User: The target is a single-stranded DNA-binding protein from Paracoccus: MQNIVILAGTIRQAPETRTTRTGTDVTRFKLVTSRPRYSEGRVVRDEKGYRVEDAEWHRIVAFNGLGRTIQQYCDTGTKVLVRGRIHYTKWQDAEGQDRYGCEIVAETVDFLSRAPQSETDDEDEGRFIDEDDIPT

The starting binder is: SPYVERTVEKFLERLRRALPDDPKTYEELADLIYRIVEGDVEAEDQFVLVAQQNTGSPAFWVIQEVFFELIDLVAEMEAQ

Predicted complex (target, then binder):
């Protein structure tokens, strides 16, 4: 393997899908990752004391069944783990100027949280049981 | 339709600029675009296949953009 990208982040807008008349899907979405901003070795905080975060936006493309799964189970606010390959593009626009792009072609997507529109918001899965009850 | 013809011409120009060193891929995509607007539904899947085969191409972003706009054009044509 020579090109692997792994991103865990939040979907910021509903995925956009186009479907051929025979049912083949191409799906695109944007994934946001963030990290705390640091200055002089310290986490930067705003005037209200909250951490300042630096966000990065990633364009993701998914084909066929993977794209269908993303369209069906993901929406704004869904947390996902994407594994794929990074791909760079270059073309000339109508004025002859070079344009550059960067996209991730998804190979797997793991669902880390439920879509926010769940009718029952009780979280019965995950790691709620792991640290509060450890006997000493 | 003059609107459809102008829109297709714009697609072809964008692809030609994106594929200056790969005329074979350009010609293949151009043929698929004409077939798609003439009603060949299987040509749409062939267009996706060409896009997938070109995920390593510098032109990949433009090929995808054209695909999205082409499907929208077909939907507009069918709505009339």
């Amino acid at each position: 393997m020579q090109n692997i990208v792994i991103l865990a982040g939040t979907i910021r807008q509903a995925p956009e899908t186009r479907t051929t008349r025979t049912g083949t899907d191409v799906t695109r979405f944007k994934l946001v990752t963030s990290r705390p901003r640091y200055s002089e070795g310290r986490v930067v905080r705003d005037e209200k004391g909250y951490r300042v975060e630096d966000a990065e936006w990633h364009r993701i493309v998914a084909f066929n069944g993977l794209g269908r799964t993303i369209q069906q189970y993901c929406d704004t606010g869904t947390k996902v783990l994407v594994r794929g390959r990074i791909h760079y593009t270059k073309w000339q626009d109508a004025e002859g100027q070079d344009r550059y792009g960067c996209e991730i072609v998804a190979e797997t997507v793991d669902f880390l949280s439920r879509a926010p529109q769940s009718e029952t918001d009780d979280e019965d899965e995950g790691r709620f049981i792991d640290e509060d009850d450890i006997p000493t | 339709s003059p609107y459809v013809e102008r829109t297709v011409e714009k697609f072809l120009e964008r692809l030609r600029r994106a594929l200056p060193d790969d005329p074979k891929t350009y010609e293949e995509l151009a043929d698929l675009i004409y077939r798609i607007v003439e009603g060949d539904v299987e040509a749409e899947d062939q267009f996706v296949l060409v896009a997938q085969q070109n995920t390593g191409s510098p032109a990949f972003w433009v090929i995808q953009e054209v695909f999205f706009e082409l499907i929208d054009l077909v939907a507009e044509m069918e709505a009339q």

How does it sit?

Model: This helical minibinder has no reliably placed binding pose. All structures and outcomes here are computed predictions, not measurements.

User: What does glutamine in place of Phe60, in the binder's fourth helix, do?

Model: Phe60 has no dependable contacts to start from, and the modelled interface deteriorates. The pose stays uncertain, so contacts cannot explain why.

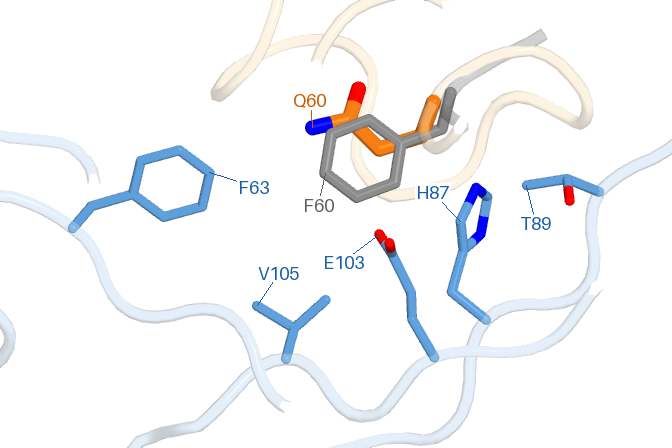
Glutamine in place of Phe60 near target Phe63, His87 and Val105, with the old side chain gray, the new one orange and target residues blue. Dashes in these pictures mark polar contacts in a single prediction; the text goes by what most predictions agree on, which may be fewer bonds.

User: And glutamate in place of Val41, in the third helix?

Model: Val41 has no known partner either. The mutation is predicted to be harmless, but the binder remains unplaced and the starting design stays the running best.

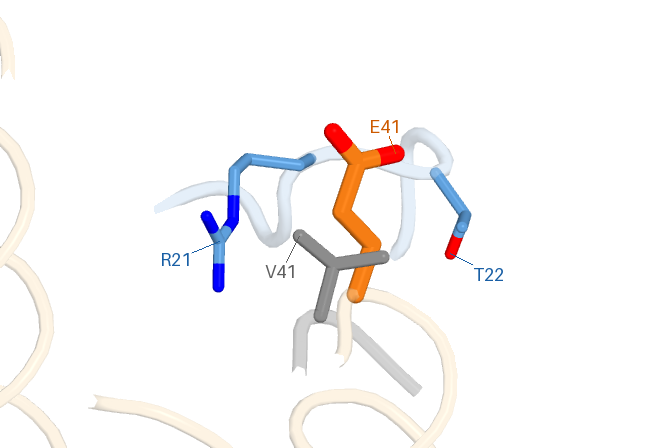
Glutamate in place of Val41, with target Arg21 and Thr22.

User: Serine in place of Glu65, in the fourth helix?

Model: With no established contacts for Glu65, this candidate performs about the same in silico. Removing the charge does not settle the pose.

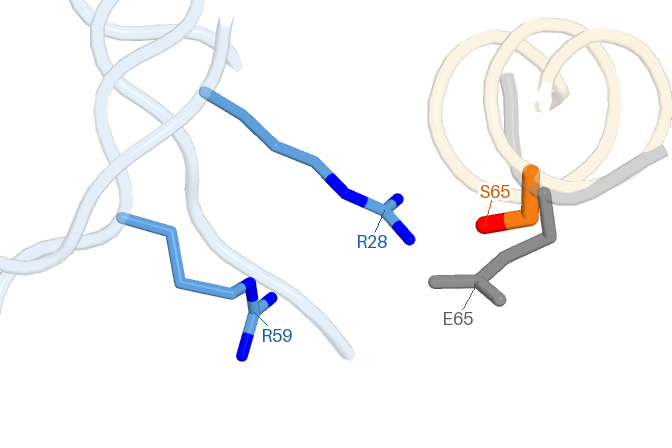
Serine in place of Glu65, with target Arg28 and Arg59.

User: Proline in place of Asp45, in the third helix?

Model: What Asp45 touches is unclear, and the mutation is expected to hurt. The pose remains unresolved, though proline lacks a backbone amide hydrogen and may disturb the helix.

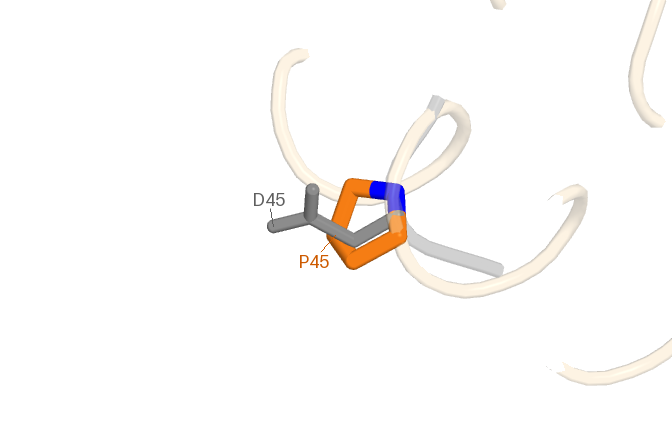
Proline in place of Asp45, with the old binder laid onto the new pose and no target residue close enough to draw.

User: Arginine in place of Val48, along the same helix?

Model: Val48 has no assignable contacts so far. The result is a predicted loss, again without a trustworthy pose to explain it.

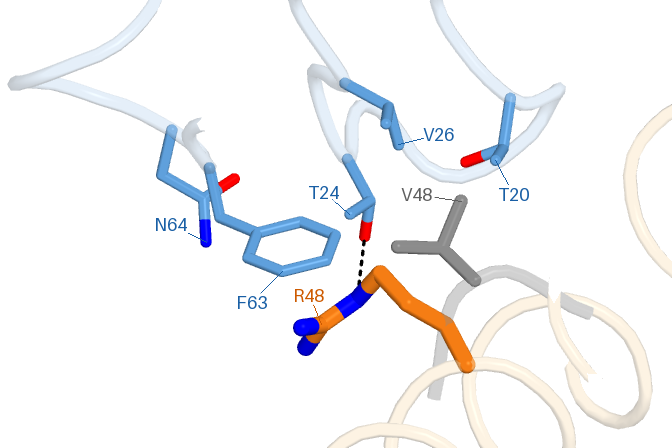
Arginine in place of Val48, with target Thr24, Val26 and Phe63.

User: Leucine in place of Gln64, in the fourth helix?

Model: Gln64 has no defined partner. The modelled interface improves, and this candidate becomes the running best. The binder now has a credible pose, with Leu64 resting against the target's Val61 and Phe63. Leucine probably suits this nonpolar strand surface better than a polar amide does.

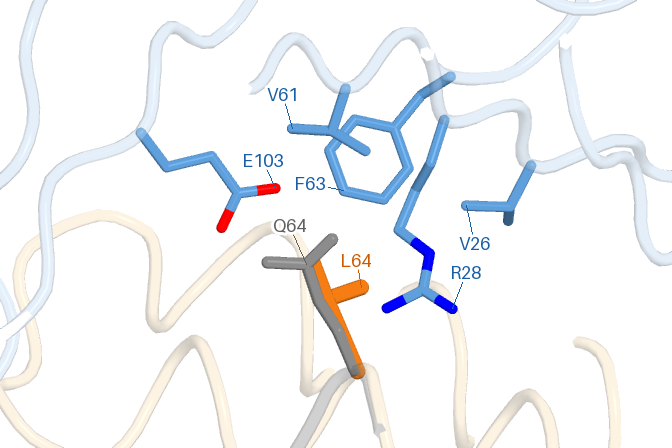
Leucine in place of Gln64, with target Val61 and Phe63.

User: Tyrosine in place of Gly56, in a binder loop?

Model: Gly56 only grazes the target's His87. The prediction is essentially unchanged, so glycine stays. Tyr56 lies against the target's Arg85, but that contact apparently brings no net benefit.

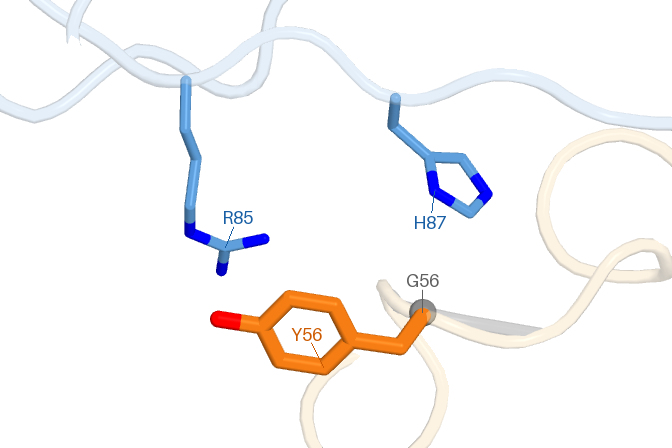
Tyrosine in place of Gly56, with target Arg85 and His87.

User: Glutamine in place of Phe67, in the fourth helix?

Model: Phe67 covers the target's Thr20 and Val26. This is a large predicted loss, and the binder no longer has a reliable pose. The ring likely provides a nonpolar anchor that glutamine cannot.

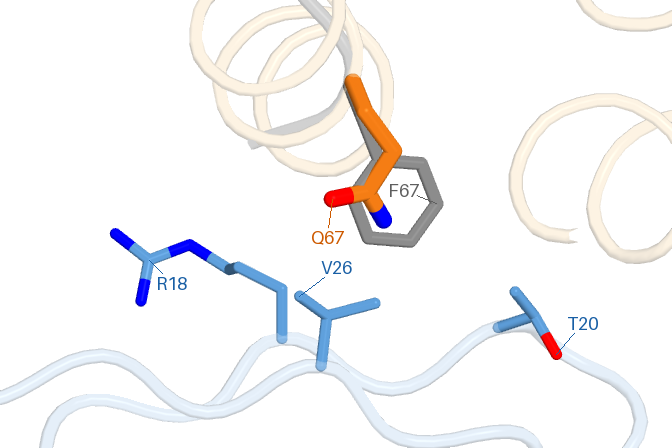
Glutamine in place of Phe67, with target Thr20 and Val26.

User: Glutamate in place of Thr55, in the loop?

Model: Thr55 hydrogen-bonds to the target's Arg85, makes a backbone hydrogen bond to His87 and touches Val105. The candidate outperforms the running best in silico and replaces it. Glu55 keeps the backbone bond and the Val105 contact, forms a salt bridge with Arg85, and adds packing and a hydrogen bond with His87. Its reach and negative charge seem well matched to this basic patch.

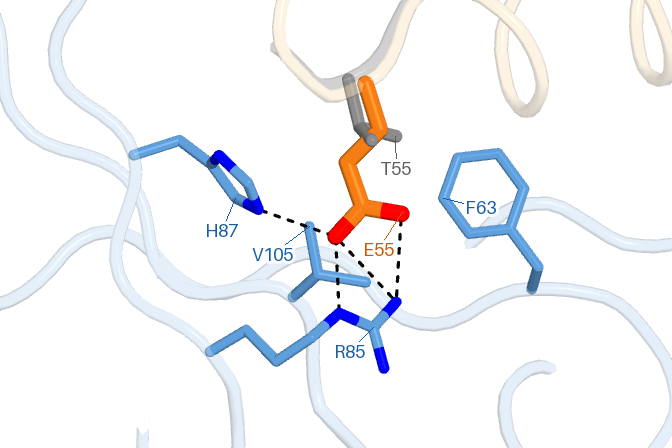
Glutamate in place of Thr55, with target Arg85, His87 and Val105.

User: What about glutamate in place of Val41 on this background?

Model: Val41 now leans on the target's loop residues Arg21 and Thr22. The mutation is predicted to be neutral and is not kept. Glu41 touches only Arg21 and forms no salt bridge, so a nearby opposite charge does not guarantee a gain.

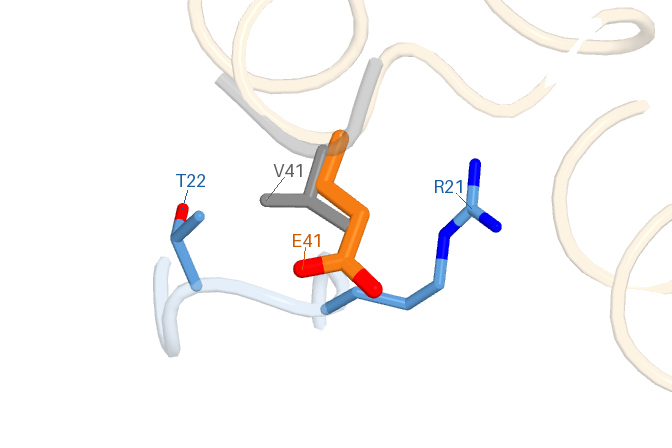
Glutamate in place of Val41, with target Arg21 and Thr22.

User: Tyrosine in place of Phe60?

Model: Phe60 sits against the target's Val61, Phe63 and Val105. The modelled interface deteriorates sharply. Tyr60 keeps Val105 but trades Val61 and Phe63 for His87, and the binder's Leu64 loses Phe63 too. New packing by binder Val48 on Thr24 and Glu55 on Arg85 does not compensate. Since glutamine also fares worse here, the site seems to disfavor polar groups, even a hydroxyl on the same ring.

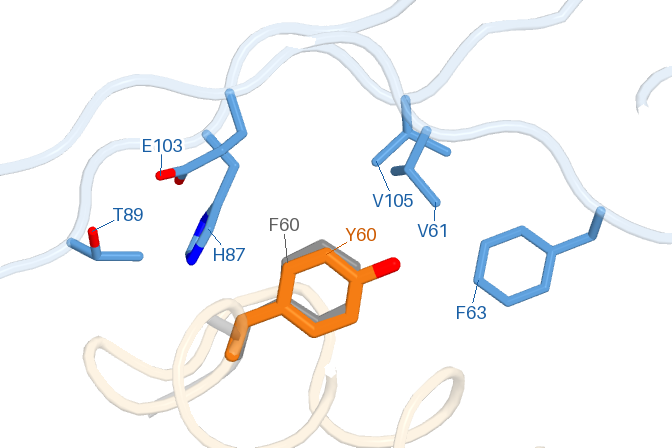
Tyrosine in place of Phe60, with target Val61, Phe63, His87 and Val105.

User: Methionine in place of Phe68, in the fourth helix?

Model: Phe68 spans the target's Glu16, Thr17, Arg18, Val26 and Arg28. The mutation is predicted to be very harmful. Met68 retains all but Thr17, and binder Val48 gains Thr24, so the contacts hardly explain the size of the loss. A flat, rigid ring may fit between the arginines better than a flexible chain.

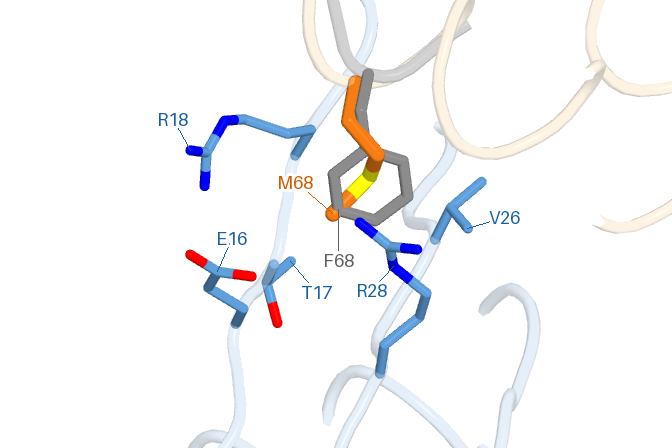
Methionine in place of Phe68, with target Glu16, Thr17, Arg18, Val26 and Arg28.

User: Tyrosine in place of Ile36, in the second helix?

Model: Ile36 makes a backbone hydrogen bond to the target's Arg21. This candidate underperforms badly in silico. Tyr36 holds no steady target contact, although binder Val48 picks up Thr24 and Phe67 picks up Arg18. The bulkier side chain may shift the binder's helices and pull that backbone out of reach.

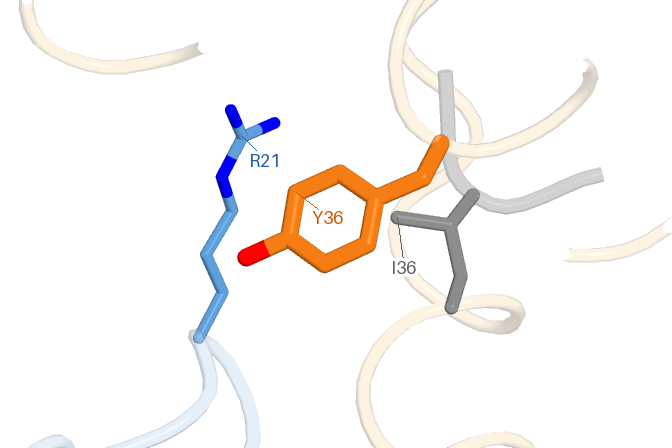
Tyrosine in place of Ile36, with target Arg21.

User: Glycine in place of Val48?

Model: Val48 nestles against the target's Val26 and Phe63. The mutation is expected to hurt greatly, and the pose becomes uncertain. Glycine removes the packing side chain and can loosen a helix. Together with the arginine result, this suggests a need for a compact nonpolar residue.

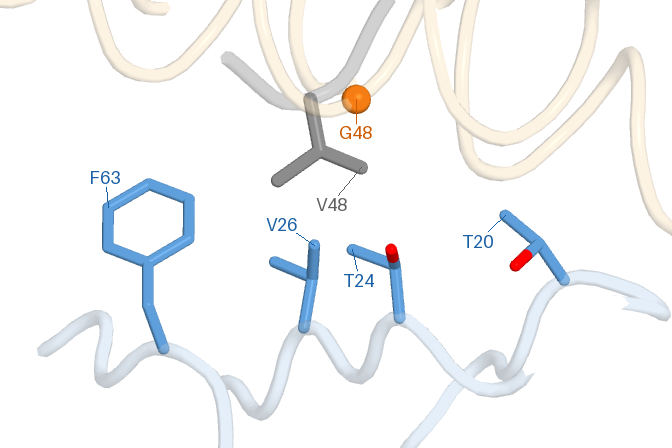
Glycine in place of Val48, with target Val26 and Phe63.

User: Arginine in place of Glu65?

Model: Glu65 just brushes the target's Arg28. The outcome is a predicted loss. Arg65 brings a positive charge close to Arg28, so repulsion is plausible. Serine's neutral result, though from an unplaced binder, fits the idea that avoiding positive charge matters more than supplying an acid.

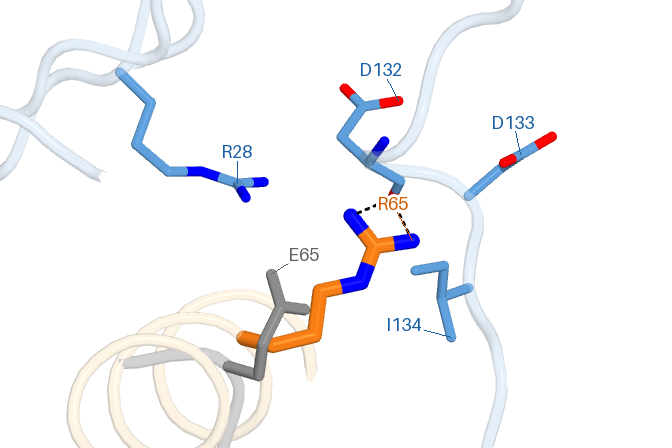
Arginine in place of Glu65, with target Arg28, Asp132 and Asp133.

User: Lysine in place of Trp61, in the fourth helix?

Model: Trp61 rests on the target's Arg59 and Glu103. The modelled interface improves greatly, making this the running best. Lys61 keeps both contacts and also reaches the target's Thr89 and Trp91, while binder Val48 gains Thr24. The slender chain may fit where the bulky ring cannot. Its charge could also suit Glu103, although no salt bridge is predicted.

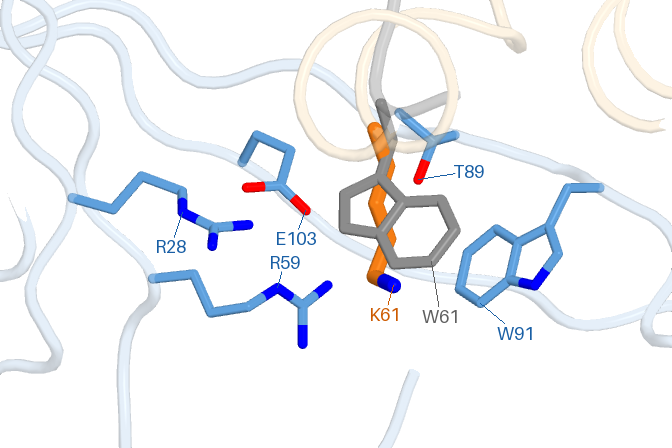
Lysine in place of Trp61, with target Arg59, Thr89, Trp91 and Glu103.

User: Which design is best overall?

Model: The one carrying leucine in place of Gln64, glutamate in place of Thr55 and lysine in place of Trp61: SPYVERTVEKFLERLRRALPDDPKTYEELADLIYRIVEGDVEAEDQFVLVAQQNEGSPAFKVILEVFFELIDLVAEMEAQ

It far outperforms the starting design in silico, with a confidently modelled interface across the target's strands and the Arg21 loop.

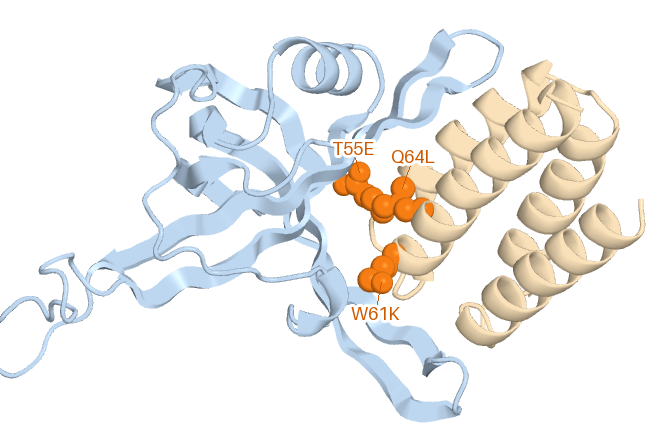
The final complex, with the target pale blue, the binder pale orange and the side chains that differ from the start as orange spheres.

User: What does this target want from a binder?

Model: The predictions favor a nonpolar center over the target's Val26, Val61 and Phe63. The binder supplies it with compact valine at 48, leucine at 64 and phenylalanines at 60, 67 and 68, the last also lying against target Arg18 and Arg28.

Around that center, they favor glutamate at binder position 55 for the target's Arg85 and His87, and lysine at 61 reaching toward its Trp91 and Glu103. Isoleucine at 36 appears to support a backbone bond to target Arg21, and Asp45 hydrogen-bonds to target Thr20, Thr22 and Thr24. Binder Glu44 and Glu78 form salt bridges with Arg21, and Asp72 with Arg18, though no mutation tests those pairs. Binder positions 41 and 56 tolerate the substitutions tried.

The predictions disfavor polar groups at binder positions 60 and 67, methionine at 68, arginine or glycine at 48, proline at 45, a bulky ring at 36 or 61, and positive charge at 65 beside the target's Arg28.